A minibinder against a Shewanella YagK/YfjJ domain-containing protein

The starting design is a 94-residue minibinder with three helices and a long, aspartate-rich loop. It has no well-defined position on its target, a YagK/YfjJ domain-containing protein from Shewanella. All structures and binding outcomes here are computed, and none comes from an experiment.

Target: MKYISYQEWIEHGGQVYRVQAKPSGIHTQPFKTFLDELNWMLNAHSKVFLFRFDLRFSDDNQGMNNSNLLRIFFRRLVRQLQGHYQTKDIAYSWSRELEKAKQQHYHCILMMDGNRILRPHFLCIKIREIWLQISGGSPYWSRWYHFHRSDLRTQSKAIYHSSYLFKVRGKGYKPQYAKDYGHSNLREKVK

Starting binder: NDDDDFDQEFQNILERRAINFEQGLDDPDKKKSLRDFINQLQALLDNLDDDDDDDDDDDDEFDPKSRKKFKRVLKKFLKRLKKILKKYKKKKKQ

Predicted starting complex, target first:
Amino acid sequence: MKYISYQEWIEHGGQVYRVQAKPSGIHTQPFKTFLDELNWMLNAHSKVFLFRFDLRFSDDNQGMNNSNLLRIFFRRLVRQLQGHYQTKDIAYSWSRELEKAKQQHYHCILMMDGNRILRPHFLCIKIREIWLQISGGSPYWSRWYHFHRSDLRTQSKAIYHSSYLFKVRGKGYKPQYAKDYGHSNLREKVK
Amino acid sequence: NDDDDFDQEFQNILERRAINFEQGLDDPDKKKSLRDFINQLQALLDNLDDDDDDDDDDDDEFDPKSRKKFKRVLKKFLKRLKKILKKYKKKKKQ
């Protein structure tokens, strides 16, 4: 079974997706899990809001057991967002990146019902507050998308940009038992 | 030779899908799946034509040579898949 694809496309569920595979390749399993979470959201809701952001550490806090931090971060974030936006359907994916000369980063994707959120203002406030509290670090805002389930062009762009999270580059430099990826489990719900 | 591995594996997958669609000409579920697949491939092709206008998020850019290869294969198979879709319409007139 291949876990890494070097092709600029990945087939999944009868569909073909363009990805940022060059030069290091794409970890196919976590990418396909992200697709399943996104497709669940698109089947459940007419519109999806997708937000790409990073979580960075301060210089003093490198090397923590970071999989526990991301689990705590998303648990707290999801709880607050569910209350504020009055929706339970919140999906996410994250990946850990560590380059040899740089501090580690977490790349994150959050997906919500696009009928409940249009702009990321409150979301950015909460991400910053929660991440500062648990890590002492700061987020970096990348890009957000808001698209209808029939808007295949915007979906393909969002998926292409999101595929960066799953690149092999910067993975594998981790303490024992730390995970390189994490995700929600909405794809397991019956809808 | 520098083009062959990308074109061959991608073309093999698309070829297998086209053959499978040709085997189900009287299946309305397969007709819907074929139309959806065509629409998705068309969206990919359209986005490749528009990449010059998009913001780049990082310094990992796609290879322009691989982009041309990907577009060429997409156009080839879109033409073939659209011909297969017309066969579904012709068979439903009974």

Each variant is built on the best design so far, called the template, and compared with it.

With asparagine in place of Glu9 and leucine in place of Phe10, predicted affinity increases. The binder now settles onto the target, and both new side chains, in helix 1, lie against the target's Trp9, a strand residue. Shedding a charge and a bulky ring may ease the approach to that indole, though the two effects cannot be separated. This variant becomes the template.

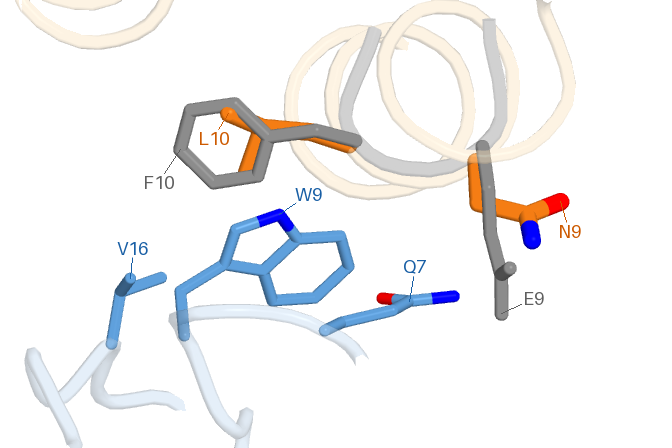
Asn9 and Leu10 with target Gln7, Trp9 and Val16; in the close-ups, old side chains are gray, new ones orange and target residues blue. These views use one predicted model apiece and draw its polar contacts as dashes; only those that persist from model to model count as bonds in the text.

Glutamine in place of Phe6, also in helix 1, is predicted to boost binding. The phenylalanine rested against target Gln7, Glu8 and Trp9. Glutamine gives up Trp9, reaches target Lys22 and hydrogen-bonds to the backbone of Glu8. An amide probably suits this polar loop better than a ring that cannot make that bond. Some contacts elsewhere go, including the salt bridge from binder Asp51 to target Arg18, but the replacement is kept.

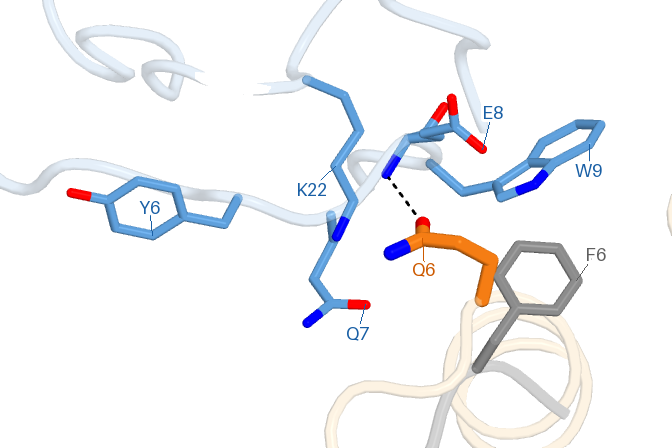
Glutamine at position 6 with target Tyr6, Gln7, Glu8, Trp9 and Lys22, the old binder laid onto the new pose.

With tyrosine in place of Asn47, predicted affinity decreases sharply. From helix 2, the asparagine hydrogen-bonded to both the backbone and side chain of target Arg153 and touched Lys157. The variant has no reliable placement, which suggests that a large ring cannot stand in for a compact amide against this target helix. Asn47 stays.

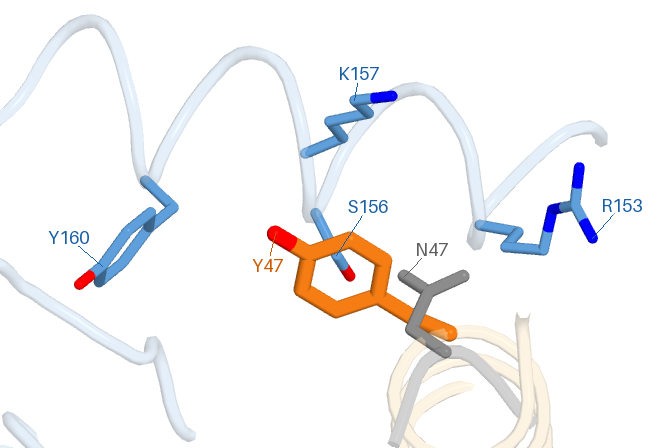
Tyrosine in place of Asn47, with target Arg153, Ser156, Lys157 and Tyr160.

Tyrosine in place of Gln6, together with histidine in place of Phe37, is predicted to diminish binding greatly. The first removes the amide bonded to the target's Glu8 backbone, and the second makes helix 2's hydrophobic contact with target Val16 more polar. Either could contribute, although an earlier template docked with an aromatic ring at position 6. Neither is kept.

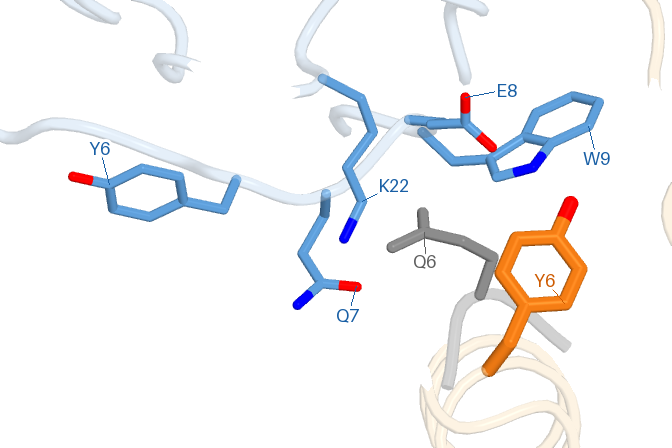
Tyrosine in place of Gln6, with target Tyr6, Gln7, Glu8, Trp9 and Lys22, the variant laid onto the earlier pose.

Lysine in place of Leu44 leaves predicted affinity about the same. The leucine, in helix 2, touched target Trp9. Lysine keeps that contact, presumably through its aliphatic stem, and also touches target Val16 and hydrogen-bonds to its backbone. Binder Gln40 loses its own bond to that backbone, so this may be an even trade. The template is unchanged.

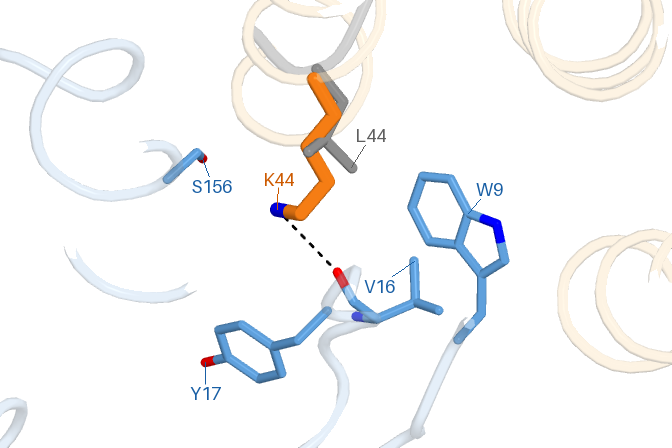
Lysine in place of Leu44, with target Trp9, Val16, Tyr17 and Ser156.

The next variant has lysine in place of both Arg16 and Arg17, and tyrosine in place of Asp46, and predicted affinity decreases steeply. Both arginines, in helix 1, formed salt bridges with target Glu11, and Arg17 also bonded to the backbone of target Gly14. Asp46 lay against target Arg153. Lysine preserves charge but not arginine's reach and hydrogen-bonding geometry, while tyrosine removes a negative charge beside a positive one. Any of these might matter, and all are dropped.

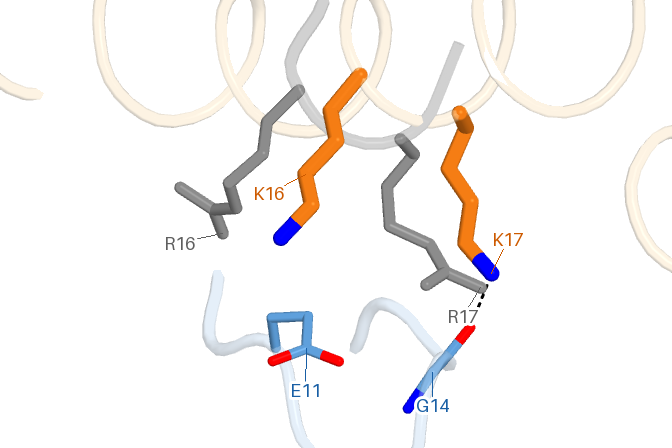
Lysines in place of Arg16 and Arg17, with target Glu11 and Gly14.

With proline in place of Phe70, predicted affinity increases. The phenylalanine, in helix 3, leaned on target Trp9, which proline only grazes. Elsewhere, binder Asp3 gains a salt bridge with target Lys22, and Asp51 regains its bridge with target Arg18. The benefit therefore seems indirect, perhaps because removing the ring or altering the helix lets the binder seat differently. Pro70 joins the template.

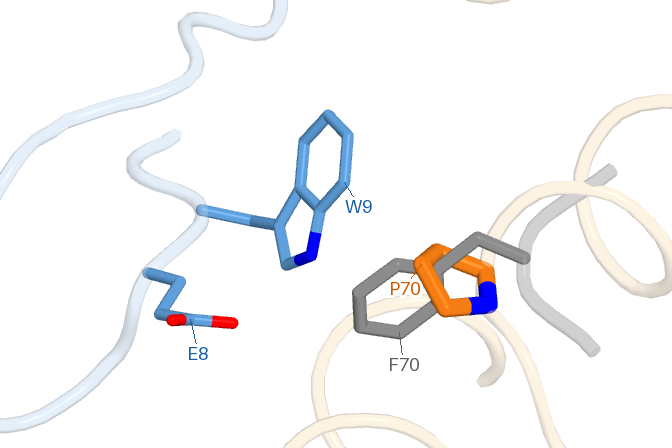
Proline in place of Phe70, with target Glu8 and Trp9.

Methionine in place of Leu10, asparagine in place of Arg17 and tyrosine in place of Ala43 are together predicted to diminish binding severely. Leu10 touched target Trp9, Arg17 bonded to the target's Gly14 backbone, and Ala43 sat against target Leu152 and Arg153. Asparagine may be too short and tyrosine too large, but the cause is not isolated. The template stands.

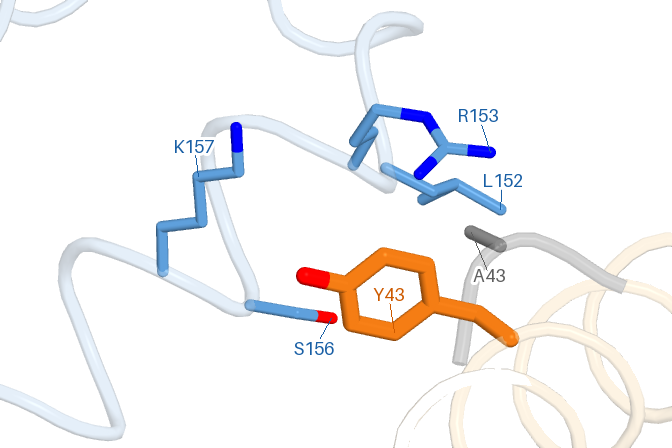
Tyrosine in place of Ala43, with target Leu152, Arg153, Ser156 and Lys157.

Arginine in place of Asp5, phenylalanine in place of Gln40 and histidine in place of Leu44 are together predicted to boost binding. Position 5 only brushes target Gln7, before and after. Gln40 touched target Gln15 and Val16 and bonded to the Val16 backbone. Phe40 instead spans the target's strand and helix, meeting Gln15, Tyr17, Leu152, Gln155 and Ser156. His44 keeps leucine's contact with Trp9, takes over the Val16 backbone bond and adds a bond to Ser156. Binder Asn47 also bonds to Ser156, and binder Arg67 pairs with target Glu8.

Plausibly, one ring fills space while the other supplies the polar bonds, although no single replacement can be credited. All three are carried forward.

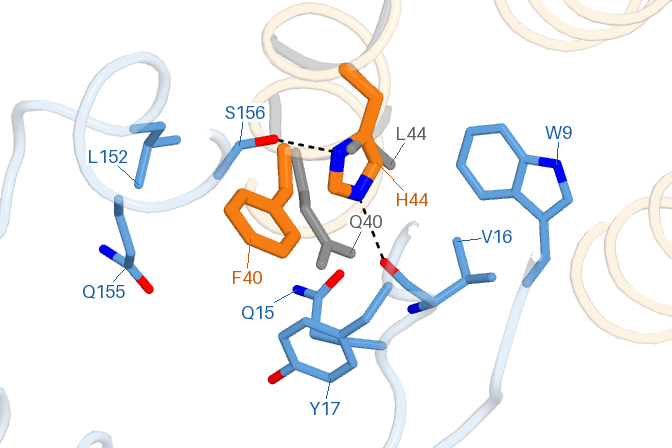
Phe40 and His44 with target Trp9, Gln15, Val16, Tyr17, Leu152, Gln155 and Ser156.

With asparagine in place of Arg5 and glutamine in place of Ala43, predicted affinity decreases markedly. Arg5 hardly engaged the target, whereas Ala43 fitted against target Leu152 and Arg153. Crowding at position 43 is the likelier explanation, and would fit the tyrosine variant too. Both replacements are discarded.

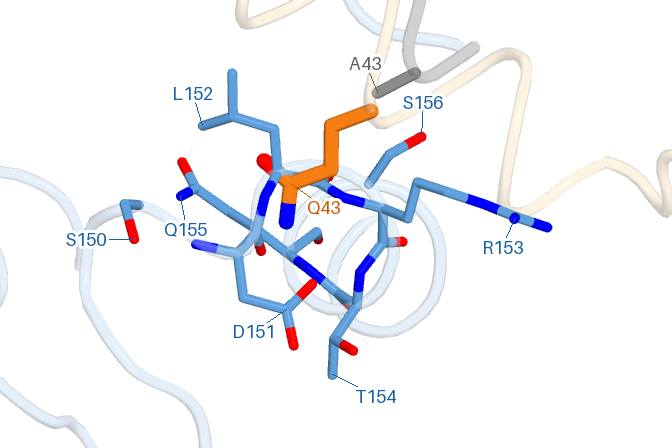
Glutamine in place of Ala43, with target residues Ser150 to Ser156, the variant laid onto the earlier pose.

Isoleucine in place of Phe62, with tyrosine in place of Pro70, is predicted to diminish binding heavily. Neither Phe62, in the long loop, nor Pro70 touches the target consistently in this template, so lost contacts do not explain the result. The template is retained.

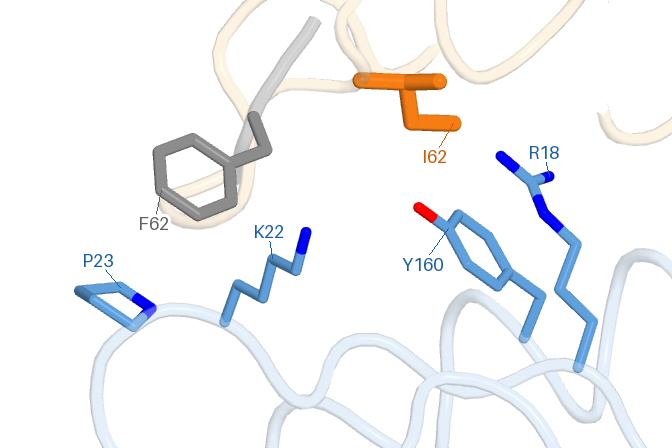
Isoleucine in place of Phe62, with target Arg18, Lys22, Pro23 and Tyr160, the variant laid onto the earlier pose.

With glutamate in place of Lys30 and tyrosine in place of Pro70, predicted affinity again decreases sharply. Lys30, in helix 2, also lacks a lasting target contact. The shared tyrosine may undo whatever proline allowed, though the charge reversal could matter as well. Neither is adopted.

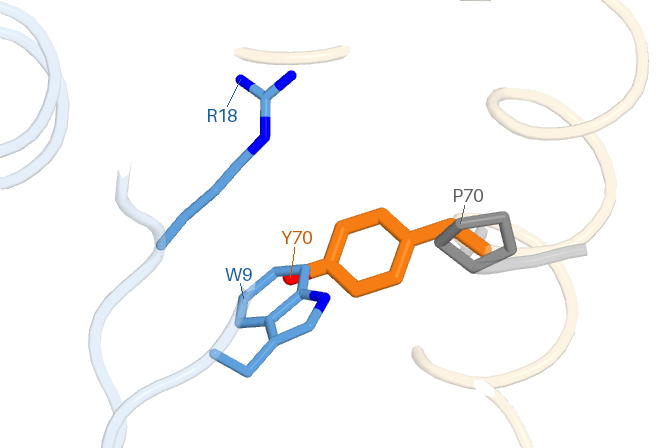
Tyrosine in place of Pro70, with target Trp9 and Arg18, the variant laid onto the earlier pose.

Combining methionine in place of Arg17, proline in place of Asp55 and isoleucine in place of Leu74 is predicted to diminish binding greatly. Methionine cannot reproduce arginine's bond to the target's Gly14 backbone, and isoleucine reshapes helix 3's contact with target Trp9. Asp55 had no regular contact, but proline could constrain its loop. The template keeps all three original residues.

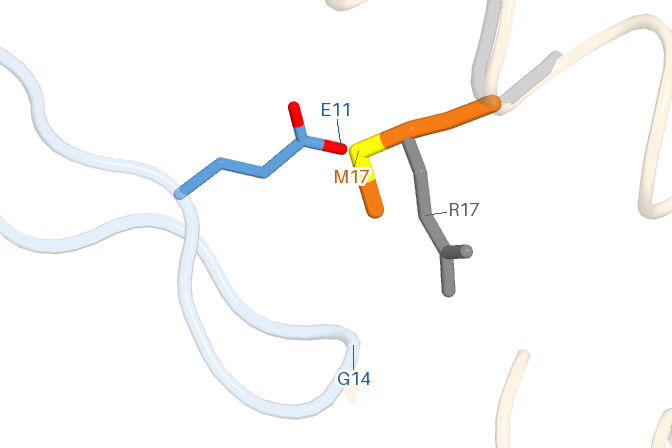
Methionine in place of Arg17, with target Glu11 and Gly14, the variant laid onto the earlier pose.

With proline in place of Asn39, leucine in place of Ser66 and tyrosine in place of Pro70, predicted affinity decreases steeply. Asn39 only skimmed target Leu152, and the other two made no persistent contact. A proline within helix 2 could distort the main binding helix, and Tyr70 is again suspect. The variant is set aside.

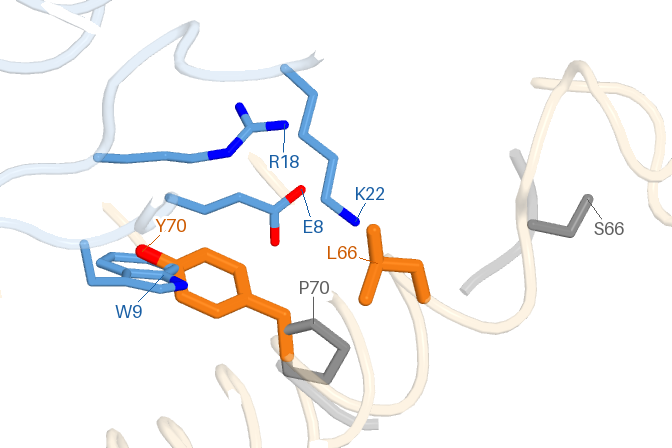
Tyr70 and Leu66 with target Glu8, Trp9, Arg18 and Lys22, the variant laid onto the earlier pose.

Arginine in place of Asp36 leaves predicted affinity essentially unchanged. Both side chains only glance off target Gln15, and binder Phe37 gains a contact with target Gly14. This edge of helix 2 appears to accept either charge, and Asp36 stays.

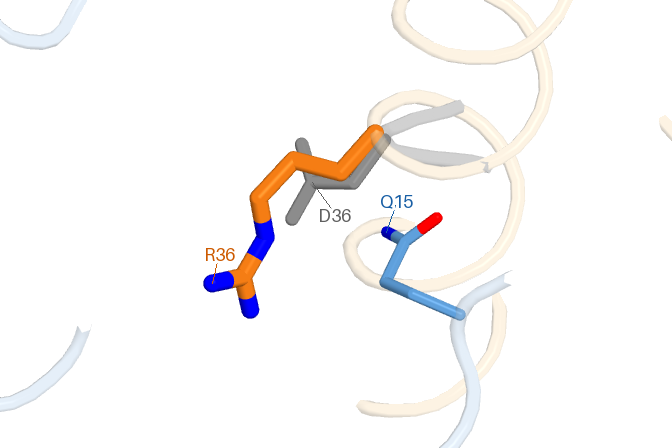
Arginine in place of Asp36, with target Gln15.

The best design overall carries Arg5, Gln6, Asn9, Leu10, Phe40, His44 and Pro70. It has a confidently modelled interface and far higher predicted affinity than the start.

Final binder: NDDDRQDQNLQNILERRAINFEQGLDDPDKKKSLRDFINFLQAHLDNLDDDDDDDDDDDDEFDPKSRKKPKRVLKKFLKRLKKILKKYKKKKKQ

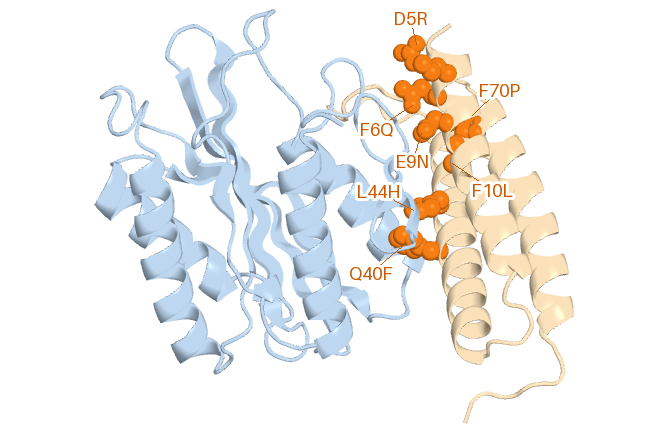
The final complex, with the target pale blue, the binder pale orange and side chains that differ from the start as orange spheres.

The predictions favor a binder that covers the target's Trp9 and Val16 with largely hydrophobic side chains, here Leu10, Ile13, Phe37, Leu48 and Leu74. Helix 2 bridges the target's strand and helix, with an aromatic ring at 40, a residue at 44 that can both pack and hydrogen-bond, alanine at 43 and a compact amide at 47. Glutamine at 6 and arginine at 17 bond to the target's backbone. Complementary charges surround this core: binder Asp2 and Asp3 meet target Lys22, Asp50 meets Arg153, Asp51 meets Arg18, Arg16 meets Glu11, and Arg67 meets Glu8.

The predictions argue most directly against a bulky ring at binder position 47, and they prefer proline to phenylalanine at 70. Enlarging Ala43, replacing Arg17 and putting tyrosine at 70 also look unfavorable, though each was tried only alongside other replacements.